# Designing an antibody Fv against an Oceanospirillaceae site-specific integrase

A proline in a helix near the N-terminus is the landmark of this site on the target, a site-specific integrase from Oceanospirillaceae. Every structure and binding effect described here is computed, and nothing has been measured.

Target sequence: MSSPFIQALRDHMRARHYSKRTEKTYIYWTIFYIRFNNLSHPNDLSSRDIVRFLEYLVVERNVTASTQKTALNALIYLHRQFLGWDEAQLQLGAFRRASKPKNSPLYCPVMKSKQYFAIYRESTCYAHT

Starting Fv: VH: QVQLVQSGAEVKKPGASVKVSCKASGYNADLRSVSWVRQAPGQGLEWMGVIFGLDSTYYAQKLQGRVTMTTDTSTSTAYMELRSLRSDDTAVYYCARGHLDSMGVWGQGTTVTVSS VL: DIQMTQSPSSLSASVGDRVTITCRASEDIDDDLSWYQQKPGKAPKLLIYAASRLFTGVPSRFSGSGSGTDFTLTISSLQPEDFATYYCQQHYSWWTFGQGTKLEIK

Co-folded model of the target and the binder:
């Protein structure tokens, strides 16, 4: 997504002397988050949508802990620094963290799809990390 | 549910300045990005510039040096000032709040007439 | 310097007609295109964003398609309230409007 919104975010980071690598990474996660939410403006969303995205990365995309933390940091920058959300608006609470080692079968494929929508099921494979 | 309400019509002489206000009101009335677009009589839409937040501004090249866009977040109001007015600046001036990069909510327009 | 060229500049149509308006970008703009409707004396209103997504409250008879340089707005069954001027707008590199397409009653 090449756009004035993204260029403004890019310029905002440059003015604050972020590295080009951090800039590229935060732009990537910002675009992914916006597309995940059907091109909604982040101010039309809430902190629960941020949590849902971060949990989606674990449950459906099986990302590493380092990757999920990077996505979290990008979204904190987007909301706190660029969009001006205060601490109360950005109360994330507890959410599922990535902890799986590479190539480990952490859960059943059916459980992955069901965990995305809800967590109200009895575990038949692996339930916690 | 958000409405943008602009200041009233203005009649100006060449060389003067005009400052148009655009106030957001209603549910979820934060300013996001505010674009300014003008339309001369019988003509199409012309983008003038955008402000993101308090001071991230980007102006159309032909207006660079003559236009200033600002916001006041305490009143949810955006401002556009056009200086050194000419007769070809006669137009309806619109503000629009971004839905990302699309202009999702528009003000009612402010007619600015520049005549000698 | 992305230029947007609309076709036709004007057209006449009857209620119930299928209407197609095109917009061509001078360079590849991906899907960074919006469509607006403007009635005389009124502010424009957003119809379509991201080339094909209906904005909230827009009737389903409106649809958009295309990517790259060639884009189309379609009204599947023209209604009396659809007689207006339609503008495309790119937002790949800042903002540029097309010159408009005036849709008149036949």
């Amino acid at each position: 997504m090449s756009s004035p919104f993204i260029q403004a975010l890019r310029d905002h980071m440059r003015a604050r002397h972020y590295s080009k690598r951090t800039e590229k990474t935060y732009i990537y996660w910002t675009i992914f988050y916006i597309r995940f939410n059907n091109l909604s403006h982040p101010n039309d969303l809430s902190s629960r949508d941020i949590v849902r995205f971060l949990e989606y990365l674990v449950v459906e995309r099986n990302v590493t802990a380092s990757t999920q933390k990077t996505a979290l940091n990008a979204l904190i920058y987007l909301h706190r620094q660029f969009l001006g959300w205060d601490e109360a608006q950005l109360q994330l609470g507890a959410f599922r963290r990535a902890s799986k080692p590479k190539n480990s079968p952490l859960y059943c494929p059916v459980m992955k799809s069901k965990q995305y929508f809800a967590i109200y099921r009895e575990s038949t494979c692996y339930a916690h990390t | 549910q958000v409405q943008l309400v602009q200041s009233g019509a203005e009649v100006k002489k060449p060389g003067a300045s005009v400052k148009v206000s655009c106030k957001a009101s209603g549910y979820n009335a934060d300013l996001r990005s505010v674009s300014w677009v003008r339309q001369a009589p019988g003509q199409g839409l012309e983008w003038m510039g955008v402000i993101f937040g308090l001071d991230s501004t980007y102006y159309a090249q032909k207006l660079q040096g003559r236009v200033t866009m600002t916001t006041d977040t305490s009143t949810s109001t955006a401002y556009m000032e056009l200086r050194s007015l000419r007769s070809d600046d006669t137009a309806v001036y619109y503000c629009a709040r971004g839905h990302l990069d699309s202009m999702g909510v528009w003000g009612q327009g402010t007619t600015v007439t520049v005549s000698s | 310097d992305i230029q947007m060229t609309q076709s036709p500049s004007s057209l006449s149509a009857s209620v119930g007609d299928r209407v197609t308006i095109t917009c061509r970008a001078s360079e590849d703009i991906d899907d960074d295109l919006s469509w607006y409707q403007q009635k005389p004396g009124k502010a424009p209103k957003l119809l379509i964003y991201a080339a094909s997504r209906l904005f909230t409250g827009v009737p389903s008879r409106f649809s958009g398609s295309g990517s790259g340089t060639d884009f189309t707005l379609t009204i599947s069954s023209l209604q009396p309230e659809d007689f207006a001027t339609y503008y495309c707008q790119q937002h790949y590199s800042w903002w540029t409007f097309g010159q408009g397409t005036k849709l008149e009653i036949k």

HC and LC denote the binder's heavy and light chains, each numbered sequentially. Each round is compared with the parent sequence, meaning the best design so far.

## The N-terminal helix and the patch around target D44

Round 1 makes the replacements HC F52G and LC H91W, and the predicted outcome is a steep decline in binding. HC F52, in CDR-H2, covers target P4, F5 and A8, while LC H91 only grazes target S3 and P4. The variant has no reliable placement. Glycine may strip away a hydrophobic cover, or tryptophan may crowd the helix.

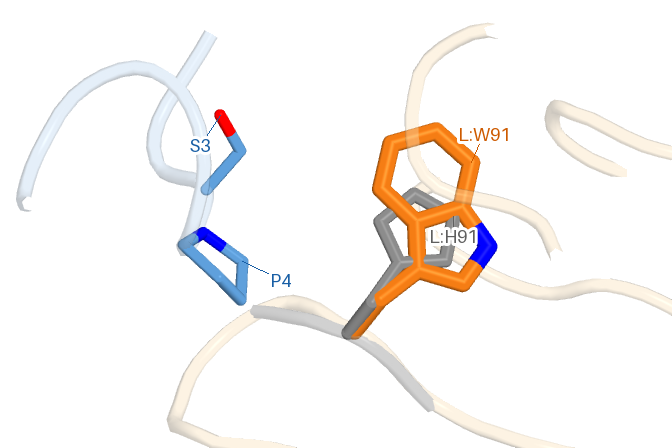
LC H91W near target S3 and P4, overlaid on the parent's pose, with the old side chain gray, the new one orange and target residues blue. Each close-up shows one of several predicted models, with close polar atoms joined by dashes; the discussion ignores those that don't recur across predictions.

Round 2, HC D30Y/R32S in CDR-H1, is predicted to be much weaker than the parent. HC D30 trades its hydrogen bond to target N43 for a tyrosine contact with target Q89. HC R32 gives up target H41 and a salt bridge to D44, its serine successor bonding to N43 and touching L83. New salt bridges elsewhere (HC D55 to target R16, HC R97 to target D44) evidently do not compensate.

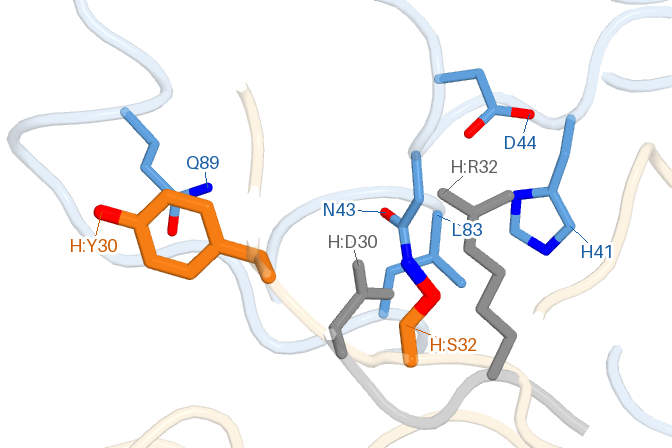
HC D30Y/R32S with target H41, N43, D44, L83 and Q89.

In round 3, HC R32L and LC R53F cost a great deal of predicted affinity, leaving the binding mode uncertain. Leucine cannot pair with target D44 as HC R32 does, and phenylalanine puts a rigid ring where LC R53 lies against target L39. Either could be responsible.

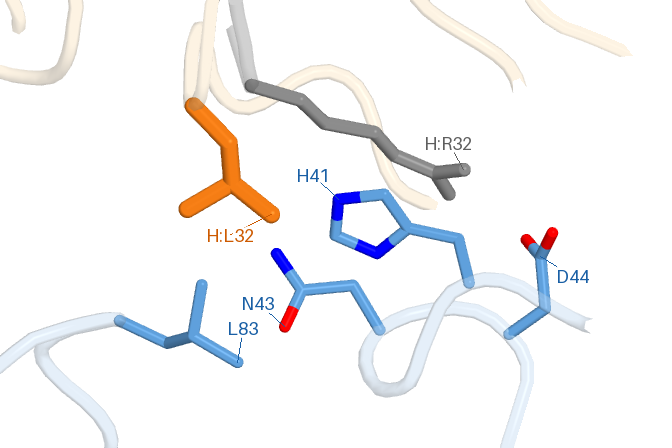
HC R32L overlaid on the parent's pose, near target H41, N43, D44 and L83.

## The target's L39 loop and the helix face

Round 4, LC A50Y/H91Y, lands below the parent in predicted binding. LC Y50 rests on target L39, which alanine hardly reaches, and LC Y91 merely brushes target P4. Meanwhile HC H99 loses its hydrogen bond to the target L39 backbone. Extra aromatic bulk may disturb the fit here.

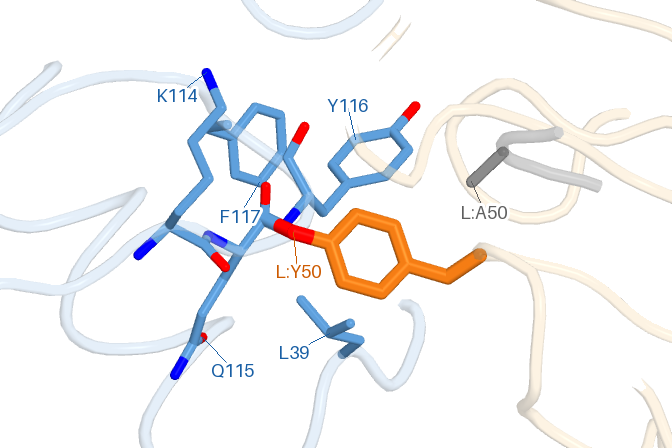
LC A50Y with target L39 and K114 through F117.

For round 5, HC S33T/Y58T, the prediction is severely impaired binding, with no dependable pose. HC S33 has no steady contact to lose, but HC Y58 lies over target A8 and hydrogen-bonds to D11. Threonine is probably too short to do both.

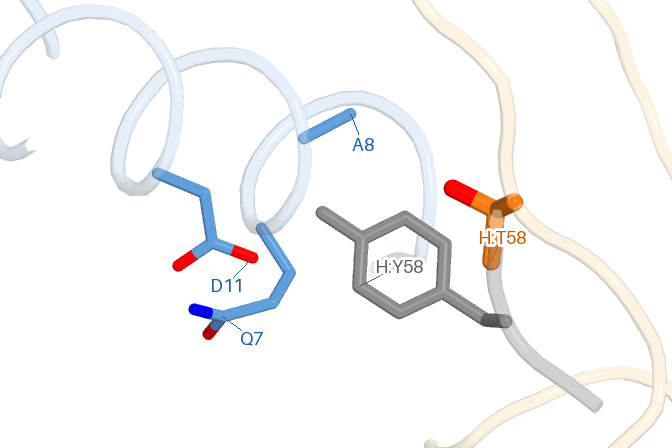
HC Y58T with target Q7, A8 and D11.

Round 6 pairs HC L100E with LC D32V and greatly weakens the modelled interaction, leaving no trustworthy complex. HC L100, in CDR-H3, nestles among target F5, I34, L39 and H41, whereas LC D32 just skims target S2. Burying a carboxylate in that largely hydrophobic hollow is the likelier problem.

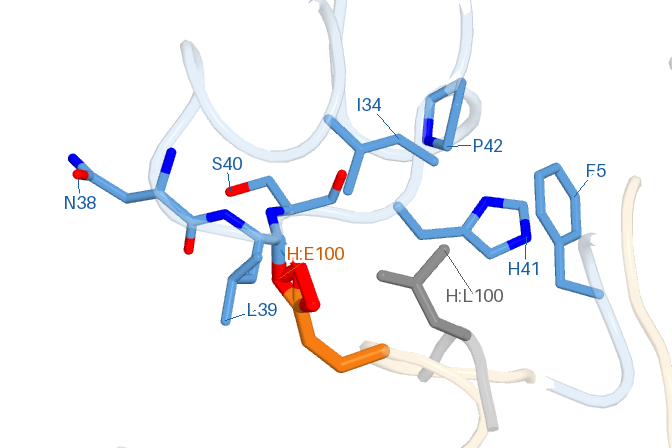
HC L100E with target F5, I34 and N38 through P42.

Round 7 introduces HC N28L and LC R53K, and predicted binding falls sharply. HC N28 sits at the fringe of target N43 and D44, and LC R53 leans on target L39. Lysine keeps the charge but lacks arginine's flat guanidinium. The variant cannot be placed with confidence, and these modest contacts do not explain so large a drop.

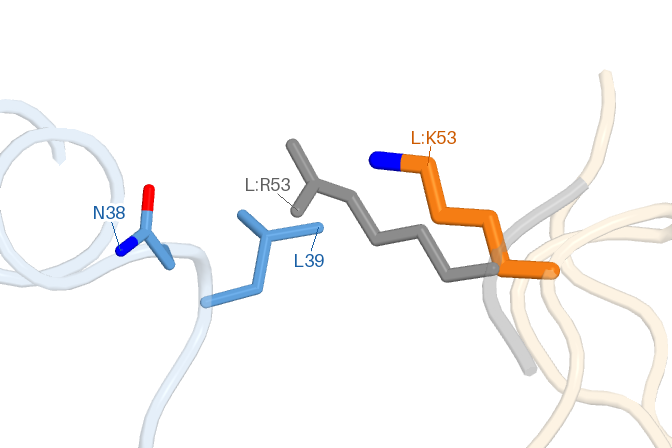
LC R53K with target N38 and L39.

Round 8, HC D30N/Y58T, comes out far weaker than the parent in the prediction, again without a settled pose. Asparagine could in principle keep HC D30's hydrogen bond to target N43. Suspicion therefore falls on HC Y58T, shared with round 5, although it is never tested alone.

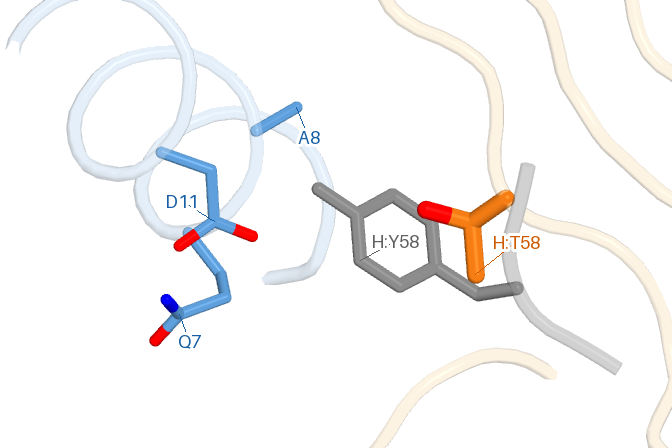
HC Y58T beside target Q7, A8 and D11.

## CDR-H1 and the CDR-L3 tryptophans

In round 9, HC S33R brings a gain in predicted affinity. Where serine makes no lasting contact, arginine lies against target H41 and forms a salt bridge with D44, taking over both roles from HC R32. HC L54 also gains a backbone-to-backbone hydrogen bond with target F82, though HC H99 loses its bond to target L39. Position 33 seems the better place from which to reach that acid, and the replacement joins the parent sequence.

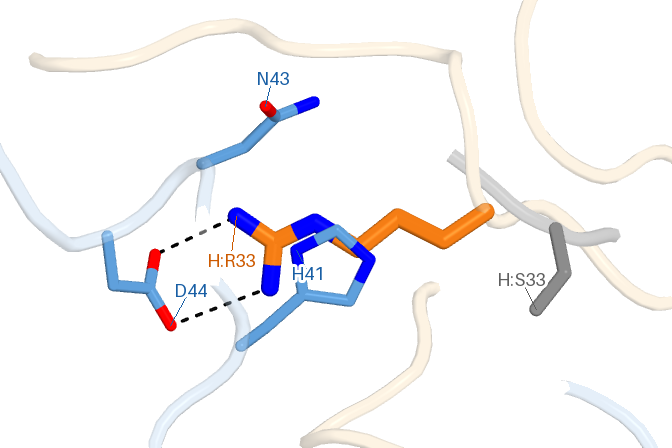
HC S33R with target H41, N43 and D44.

Round 10, LC W94T, is predicted to fall far below the new parent. The tryptophan rests against target P4, and with threonine no convincing arrangement emerges. Aromatic faces stack well on proline rings, and a small polar side chain presumably cannot supply that surface.

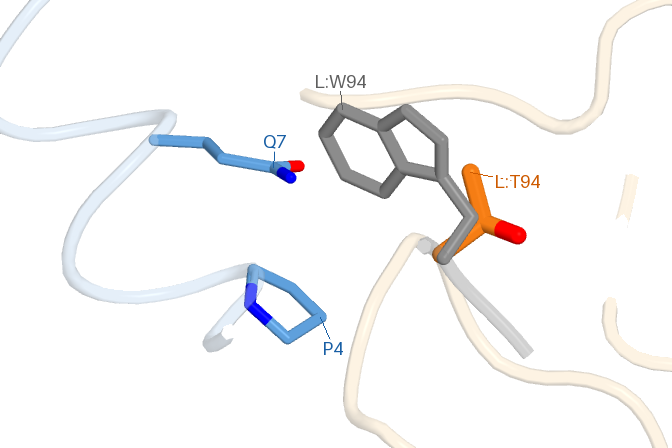
LC W94T with target P4 and Q7.

For round 11, LC W95D, the computed result is badly impaired binding and an unresolved pose. This tryptophan also contacts target P4. Aspartate likely hurts by removing a nonpolar surface and putting charge beside a proline that offers it no partner.

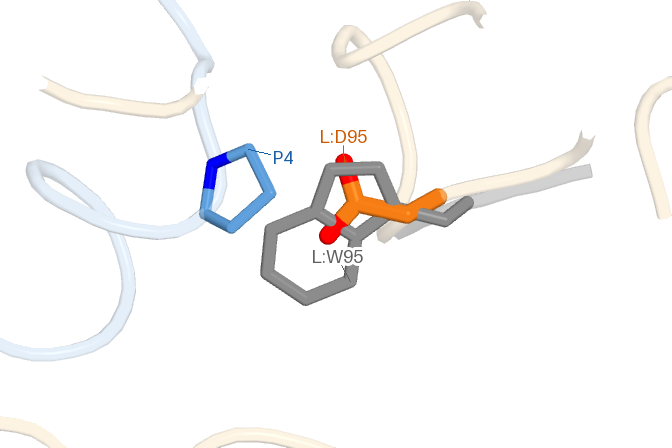
LC W95D with target P4.

Round 12 combines HC F52M with LC W95F and strengthens the predicted interaction. Methionine keeps the contacts with target P4, F5 and A8, and phenylalanine stays on P4. Unchanged partners do not explain the gain, though a snugger fit is plausible. Read with rounds 1 and 11, this suggests both positions need substantial hydrophobic side chains, though not necessarily the originals. Both replacements carry forward.

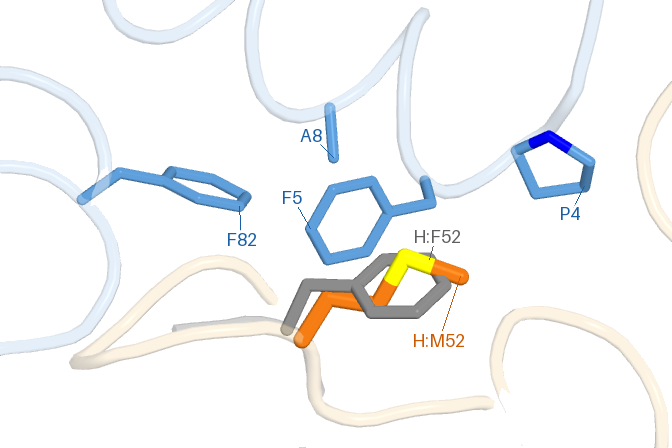
HC F52M with target P4, F5, A8 and F82.

## The edges of the site and the target's N-terminus

Round 13 brings HC R33Q and LC Y92R, and the predicted outcome is a large decline. Glutamine loses the salt bridge to target D44 and only grazes F5 and H41. LC R92 hydrogen-bonds to target S2, where tyrosine lay against it. The lost charge pair is the natural suspect given round 9, but the LC replacement may contribute.

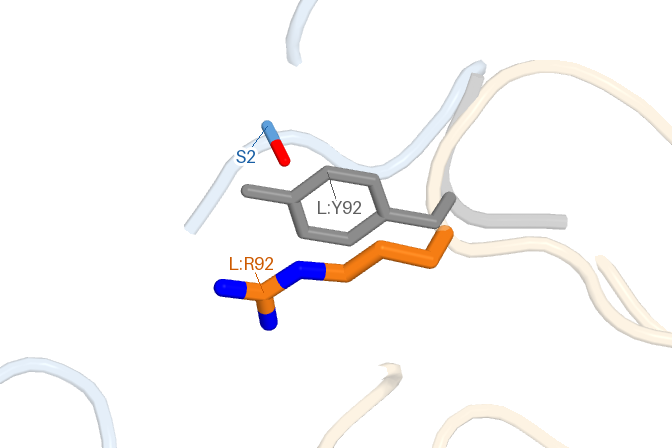
LC Y92R with target S2.

Round 14, HC L54V with LC D32L, is modelled as stronger than the parent. Valine keeps the backbone bond to target F82 while shifting its contact from G84 to L83. LC L32 settles against target S2, where aspartate has no steady contact. LC Y92 and W94 pick up target M1, while HC L100 loses target F5. Better nonpolar fit at either edge could account for the gain, and both replacements are kept.

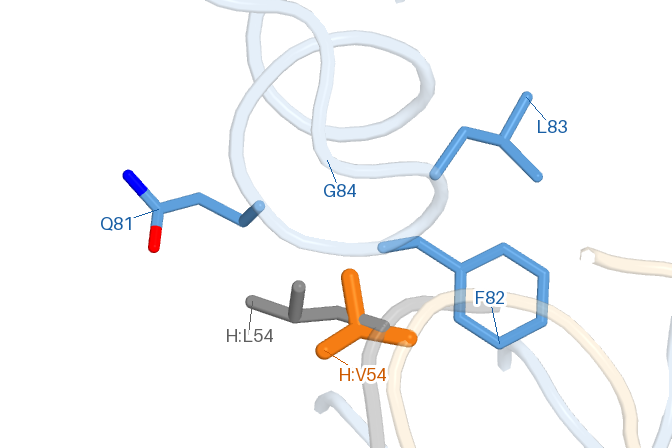
HC L54V with target Q81, F82, L83 and G84.

With HC D101E and LC S93M in round 15, much predicted affinity is lost. Like aspartate, glutamate contacts target S3, P4 and F5 and hydrogen-bonds to S3 and the F5 backbone. LC M93 loses serine's faint touch on target M1. LC L32 lets go of target S2 and LC W94 of M1, although HC L100 regains F5. The longer acid may displace the N-terminus, but the contacts only partly explain the drop.

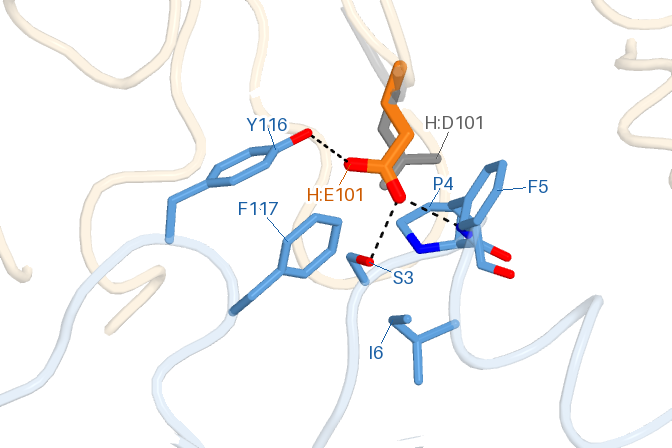
HC D101E with target S3 through I6, Y116 and F117.

## What the target wants

The best design overall is that of round 14, carrying HC S33R/F52M/L54V and LC D32L/W95F. It is predicted to bind far better than the start, with a confidently modelled interface.

Final Fv: VH: QVQLVQSGAEVKKPGASVKVSCKASGYNADLRRVSWVRQAPGQGLEWMGVIMGVDSTYYAQKLQGRVTMTTDTSTSTAYMELRSLRSDDTAVYYCARGHLDSMGVWGQGTTVTVSS VL: DIQMTQSPSSLSASVGDRVTITCRASEDIDDLLSWYQQKPGKAPKLLIYAASRLFTGVPSRFSGSGSGTDFTLTISSLQPEDFATYYCQQHYSWFTFGQGTKLEIK

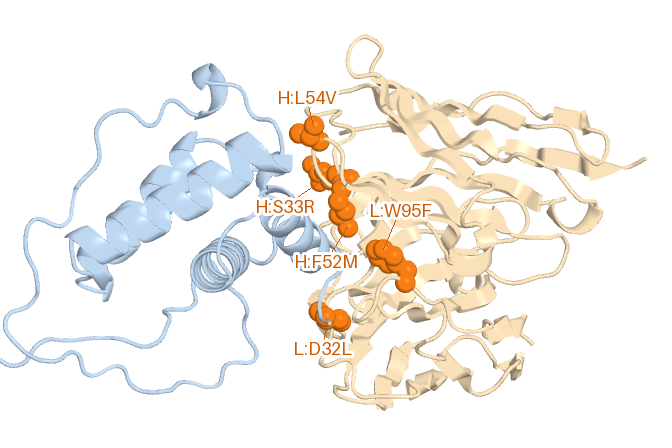
The final complex, with the target pale blue, the binder pale orange and side chains that differ from the start as orange spheres.

The predictions favor a hydrophobic collar around target P4, with tryptophan at LC 94, phenylalanine at LC 95 and methionine at HC 52. They favor arginine at HC 33 for target H41 and D44, an acid also met by HC N28 and R97 in the final model. Modest aliphatic side chains at HC 54 and LC 32, tested only together, suit the edges.

Paired replacements give more tentative support for keeping HC L100 in the hollow by target I34 and L39, HC Y58 reaching target D11, HC D101 at the start of the helix, and LC R53 against target L39. The predictions argue against small or charged substitutes in the collar and, less firmly, against charge at HC 100 or larger rings at LC 91.